# A minibinder against an Orf172 domain protein from Geodia barretti

The surface covered by this binder is mostly helical and lies toward the C-terminal end of its target, a Bacteriophage T5 Orf172 DNA-binding domain-containing protein from Geodia barretti. The 67-residue binder meets it with two helices and a loop. None of these binders has been made or assayed, so every structure and outcome is computed.

Target sequence: MAKFVGKTLEEIAALPVFPEPEETDGGTVSAGGPGYVYFITESGHTSYFKVGRTVNPKIRAGNLQTGNPRELTMQAIEVPQMKVEDRLKEAMAAKYNRANGGKEWFSGNVAEAYNLFLAIVNAA

Starting binder: QPPGAGHRSATAREARRSLYEPMLGLISEIRSGREARRLYRFVRRNRDAFAAEDLAELLRLLRAAMQ

Backbone model:
Amino acid sequence: MAKFVGKTLEEIAALPVFPEPEETDGGTVSAGGPGYVYFITESGHTSYFKVGRTVNPKIRAGNLQTGNPRELTMQAIEVPQMKVEDRLKEAMAAKYNRANGGKEWFSGNVAEAYNLFLAIVNAA
Amino acid sequence: QPPGAGHRSATAREARRSLYEPMLGLISEIRSGREARRLYRFVRRNRDAFAAEDLAELLRLLRAAMQ
Repeated sequence: MAKFVGKTLEEIAALPVFPEPEETDGGTVSAGGPGYVYFITESGHTSYFKVGRTVNPKIRAGNLQTGNPRELTMQAIEVPQMKVEDRLKEAMAAKYNRANGGKEWFSGNVAEAYNLFLAIVNAA
Repeated sequence: QPPGAGHRSATAREARRSLYEPMLGLISEIRSGREARRLYRFVRRNRDAFAAEDLAELLRLLRAAMQ
């Protein structure tokens, strides 16, 4: 069982950026193209985590950090299809409770959740 | 995972088995029928993430947990 290992801010900033997926006529953004899925938690002793997708981990990490006074730690993994995020969110919602209704953060055992994240990414 | 090969290479099948063991762990921690139903729904909606024999065993265990 792997412990959570996040990237440093410098490592995140160095990751390649993918093109934004094109929007459909209805404004829906397709997640079928390449990019990253990520697992993010707060540094230190925490039971909160979030999963998501992005084409630009540096910008995503910065946006999330702006709203959080605690340092965030992110692992981002390149995937051929970012739509695997749907499976990630379904799995987390099946096992863990959301932190504050409606929000995309979950609460629970972070090490366990990270291993589930890795397992789903590796199965994709 | 092989680049440019068919999407369902031998490596892809090996990756599918990697989710089976973690799912067994989650099932072993079920404490209510509600948790069992949530995991059952997840496994059914994501059957393509599992080999057929693994899927059958997971669904068997989850149905039993929902009793």

Mutations always refer to the binder. Each mutant is built from, and compared with, the best design so far, called the incumbent.

## Binder helix 1 and its flanking contacts

The S18D/N46L mutant ranks far lower than the starting design. Binder S18, in helix 1, only grazes target A119, N122 and A123, while loop residue N46 hydrogen-bonds to target R87 and E90. Leucine cannot make those bonds, a plausible cost, but the mutant has no reliable placement on the target and neither mutation is isolated.

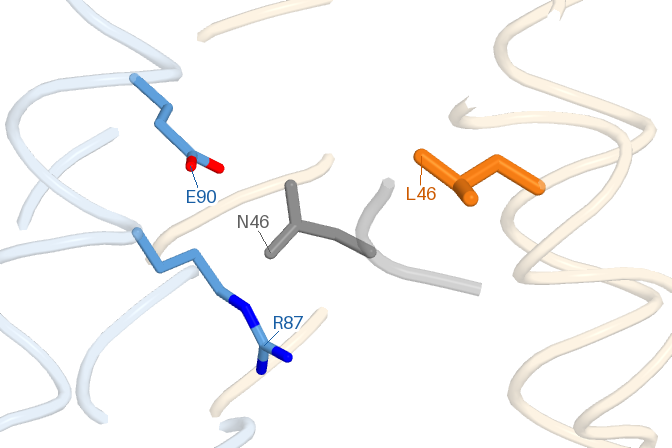
N46L (old side chain gray, new orange) is overlaid on the earlier pose beside target R87 and E90 (blue). Throughout, dashed lines are the polar contacts of just the one model drawn; the text counts only contacts that most of the models share.

A15K/L19E also scores far below the incumbent, with no dependable binding mode. In helix 1, A15 brushes target N122 and A123, and L19 rests on A119 and I120. A glutamate against that nonpolar pair would probably give up water without gaining a charged partner, though the lysine may also contribute.

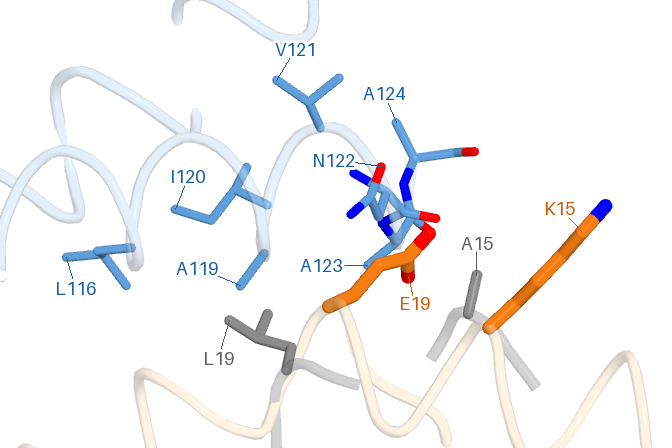
L19E and A15K are overlaid on the earlier pose near target L116 and A119 through A124.

With L19F/L26I/N46L, the ranking is far lower and the pose uncertain. Further along helix 1, L26 lies against target K95, E112 and L116. Both helix mutations stay hydrophobic but change shape, and N46 again loses its amide, so any of the three could be responsible.

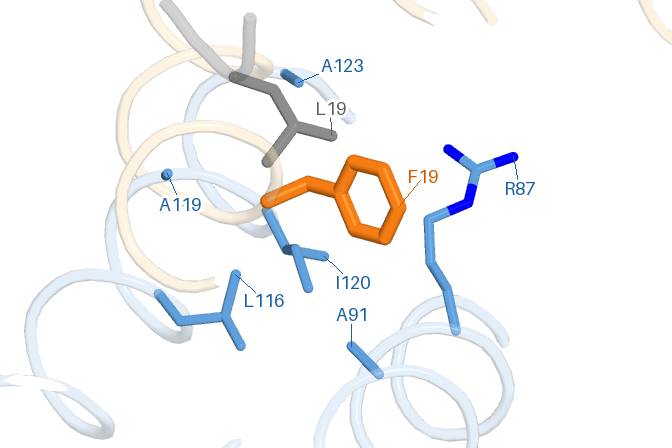
L19F is overlaid on the earlier pose near target L116, A119, I120 and A123.

A15V/L19I/L26Y ranks far lower too. Valine and isoleucine branch close to the backbone, which may suit helix 1 poorly where it faces target A119 through A123, and tyrosine brings a ring and hydroxyl to the L116 patch. No trustworthy complex emerges to separate these effects.

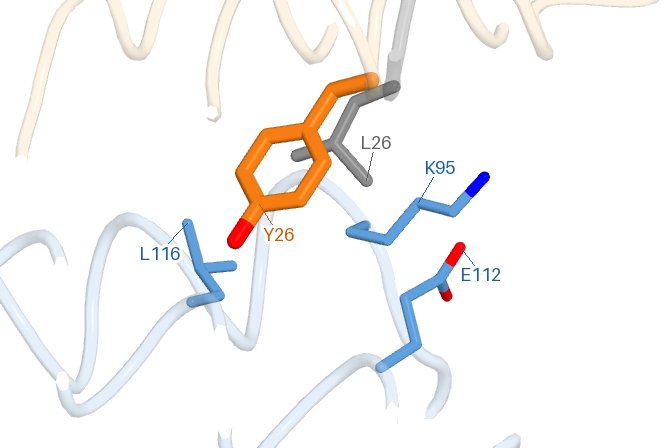
L26Y is overlaid on the earlier pose beside target K95, E112 and L116.

The L19V/R38L pair scores far below the incumbent and finds no settled position. Valine has less reach toward target A119 and I120, while R38L removes the charge from a helix 2 residue lying on target A94. Either could weaken predicted binding.

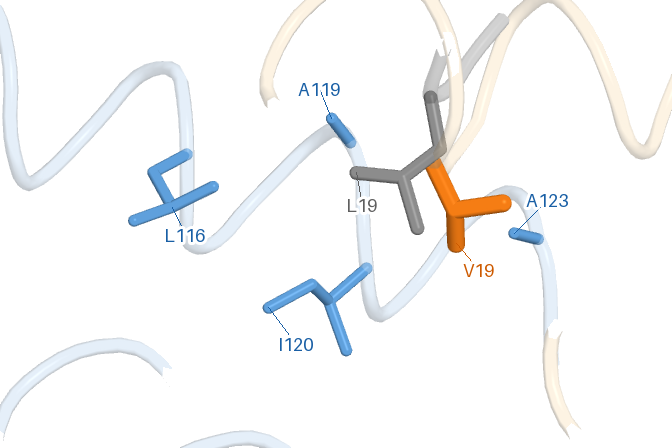
L19V is overlaid on the earlier pose near target L116, A119, I120 and A123.

## Binder helix 2 and its neighbours

F42L, on its own, ranks far lower. Binder F42 projects from helix 2 across target R87, E90, A91 and A94, and with leucine there the model cannot place the binder convincingly. Small alanines leave room for a broad ring, and leucine probably covers them too sparsely.

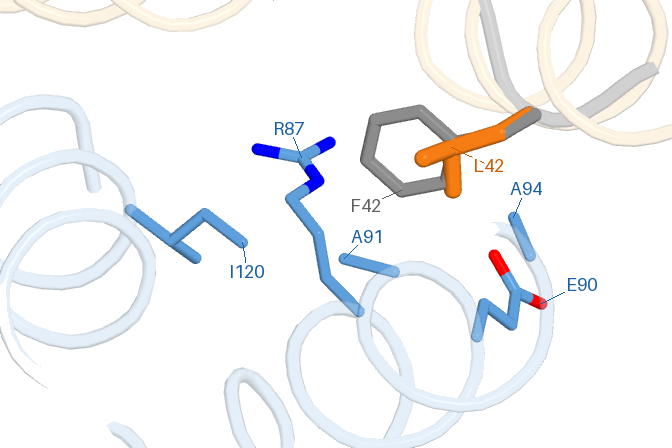
F42L is overlaid on the earlier pose among target R87, E90, A91, A94 and I120.

For L26W/F42L, the score is again far below the incumbent's, with the docking unresolved. A tryptophan in place of the leucine facing target L116 does not compensate for losing F42. Because F42L is damaging alone, this says little about tryptophan itself.

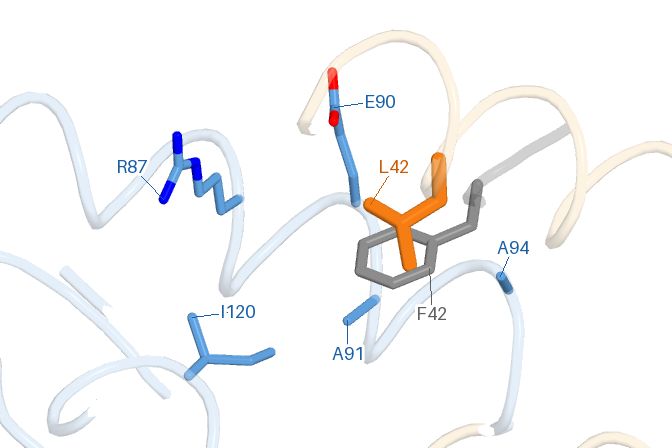
F42L is shown with target R87, E90, A91, A94 and I120.

Q1R/R45L ranks far lower and yields no credible pose. Neither the binder's N-terminal Q1 nor R45 in helix 2 touches the target consistently, so the contacts do not explain the result.

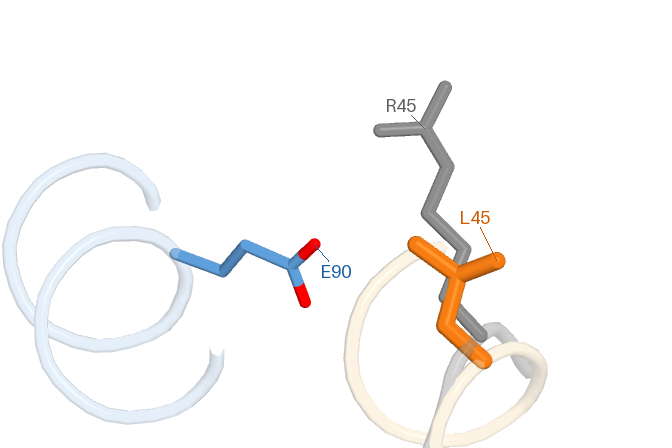
R45L is overlaid on the earlier pose near target E90.

The triple mutant Q1D/E29Y/F42Y scores far below the incumbent. Replacing E29 in helix 1 removes a negative charge close to target E112, which might seem useful, yet no clear binding mode remains. The hydroxyl of Y42 may fit poorly near target A91 and A94, although it is not tested alone.

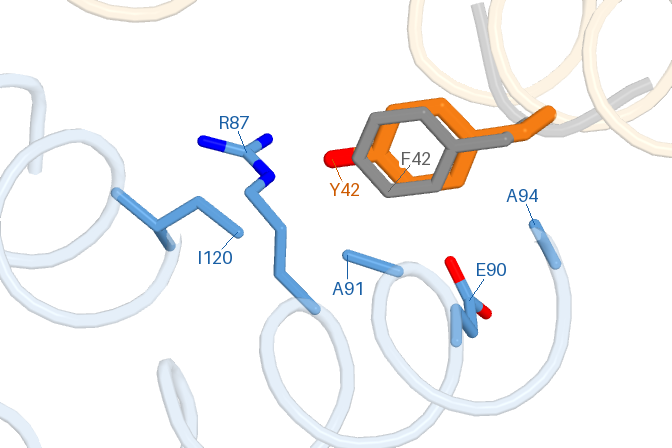
F42Y is overlaid on the earlier pose among target R87, E90, A91, A94 and I120.

## The patch around target K95 and E112

The single mutation L26F ranks far higher and becomes the incumbent. Binder F26 meets the same target residues as the leucine did: K95, E112 and L116. Its flat ring probably covers L116 and the hydrocarbon stems of the charged residues more fully. Tyrosine and tryptophan appeared here only alongside other mutations, so they do not contradict this reading. Elsewhere, binder R45 gains a salt bridge to target E90, and P22 loses its packing against target A119.

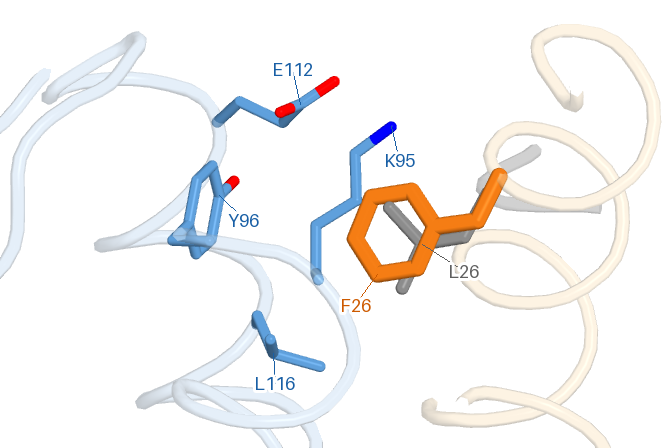
L26F is shown against target K95, Y96, E112 and L116.

E29K/R45E scores far below this incumbent and cannot be placed with confidence. Binder E29, although near target E112, forms a salt bridge with K95 in the incumbent, and R45 pairs with target E90. Reversing both charges would turn each pairing into a repulsion, which likely outweighs any attraction between K29 and E112.

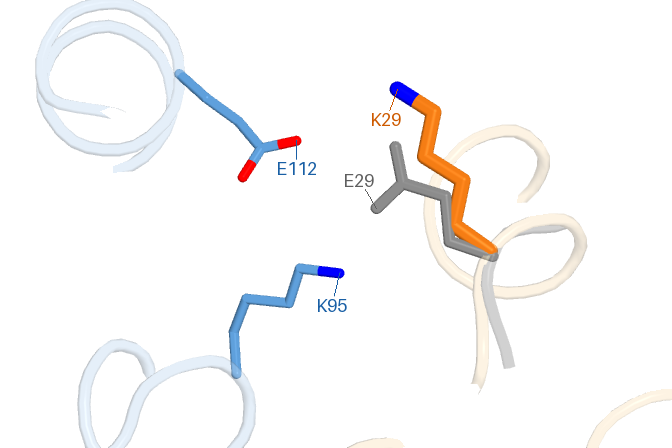
E29K is overlaid on the earlier pose beside target K95 and E112.

## Around the target's C-terminus

T11R/A49L ranks higher and is carried forward. In the binder loop, A49 hardly reaches target R87 and A123, whereas L49 packs against both and against A124. Position 11, in helix 1, has no persistent contact before or after, making the added nonpolar cover the likelier, though unproven, cause. Binder S18 also gains packing and a hydrogen bond with target N122, F42 picks up I120, and both F42 and N46 stop packing against R87.

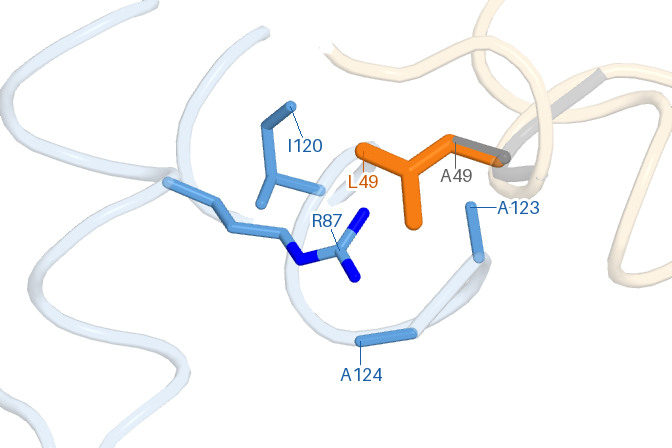
A49L is shown with target R87, I120, A123 and A124.

S18W/L19F/N46L ranks far lower, leaving no well-defined complex. In the incumbent, S18 hydrogen-bonds to target N122 and the A119 backbone, L19 sits on A119, I120 and A123, and N46 bonds to R87 and E90. Adjacent rings may crowd this close approach between helices, while L46 gives up its polar partners.

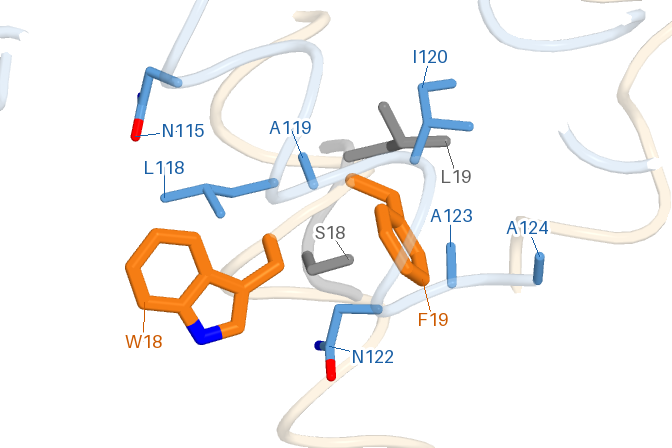
S18W and L19F are overlaid on the earlier pose near target N115, A119, I120, N122 and A123.

Next, L39R/L49V scores far below the incumbent, again without a reliable pose. Arginine puts a charge where L39, in helix 2, rests on nonpolar target A94. Valine shortens the side chain covering R87, A123 and A124. This mutant alone cannot distinguish the two costs.

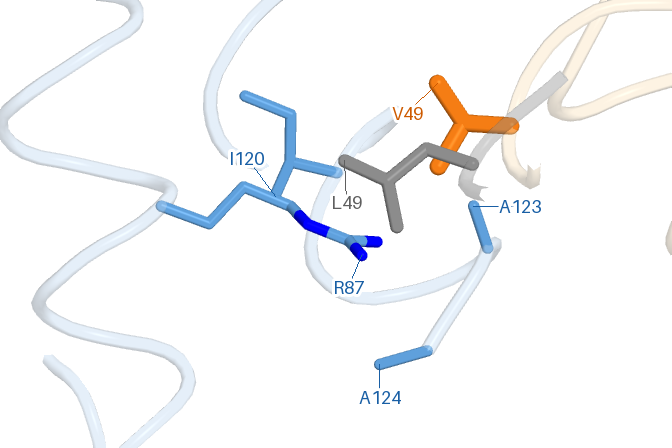
L49V is shown beside target R87, I120, A123 and A124.

A15G/E21A/P22I ranks higher and takes over as incumbent. Binder P22 only skims target A119, but I22 packs against N115 and L116, and replacing proline may also steady helix 1. Position 15 goes from packing on target N122 to a light touch, and position 21 stays out of regular contact. Binder R11 now reaches target N122, R16 meets A123 and N46 packs on R87 again, while S18 loses its hydrogen bonds and its packing on A119. I22 offers an attractive explanation, but the three mutations share the credit.

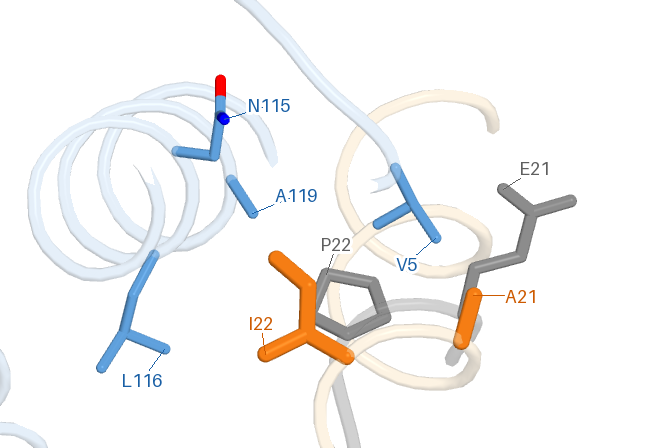
P22I and E21A are shown near target V5, N115, L116 and A119.

R45H/L49V scores about level with the incumbent, which is retained. R45 by now scarcely contacts target E90, whereas H45 hydrogen-bonds to it, and binder N46 gains a hydrogen bond to R87. V49 keeps target R87 and A123 but lets go of A124, so gains and losses may cancel. Valine's tolerance here points to L39R as the likelier problem in L39R/L49V, although the backgrounds differ.

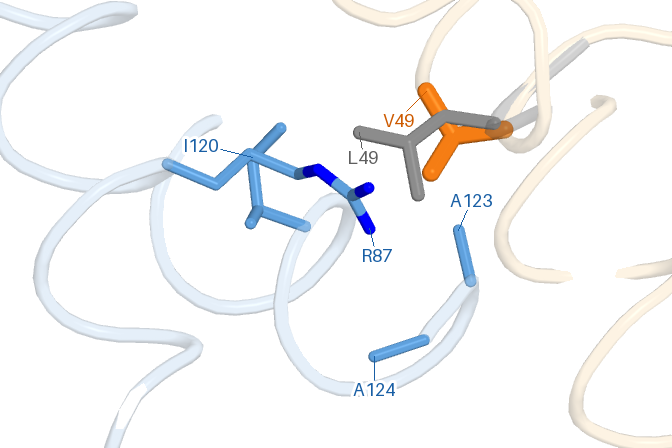
L49V is shown with target R87, I120, A123 and A124.

## The assembled interface

The best design carries T11R/A15G/E21A/P22I/L26F/A49L. It ranks far higher than the start, and its interface is predicted with confidence.

Final binder: QPPGAGHRSARAREGRRSLYAIMLGFISEIRSGREARRLYRFVRRNRDLFAAEDLAELLRLLRAAMQ

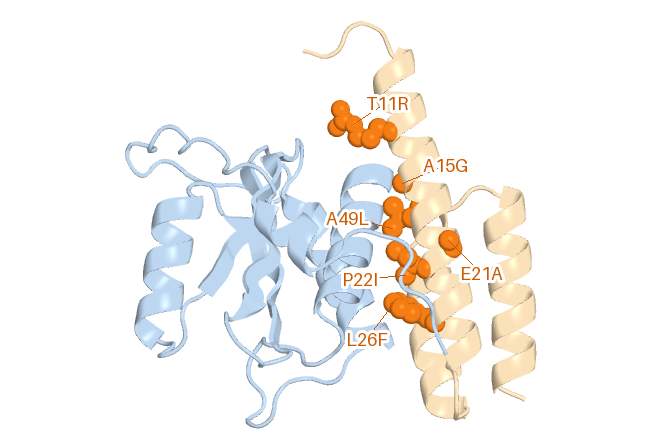
The whole final complex shows the target in pale blue and the binder in pale orange, with side chains that differ from the start as orange spheres.

The predictions favor a hydrophobic centre with phenylalanine at binder positions 26 and 42, each of which outranks leucine in a single mutant. F26 covers target K95, E112 and L116, and F42 covers E90, A91 and I120. Aliphatic side chains complete the surface: L19 on target A119 and I120, I22 on N115 and L116, L39 on A94, and L49 on R87, A123 and A124.

At the rim, the favored design uses polar and charged groups. Binder E29 pairs with target K95 and D48 with R87, N46 hydrogen-bonds to E90, and R38 bonds to the backbone of A93 and Y96. R11 and R16 lie against target N122 and A123.

The clearest change to avoid is shrinking F42 to leucine. On the weaker evidence of combined mutations, the predictions also discourage replacing L19, putting leucine at 46 or a charge at 39, and reversing the charges at 29 and 45 together.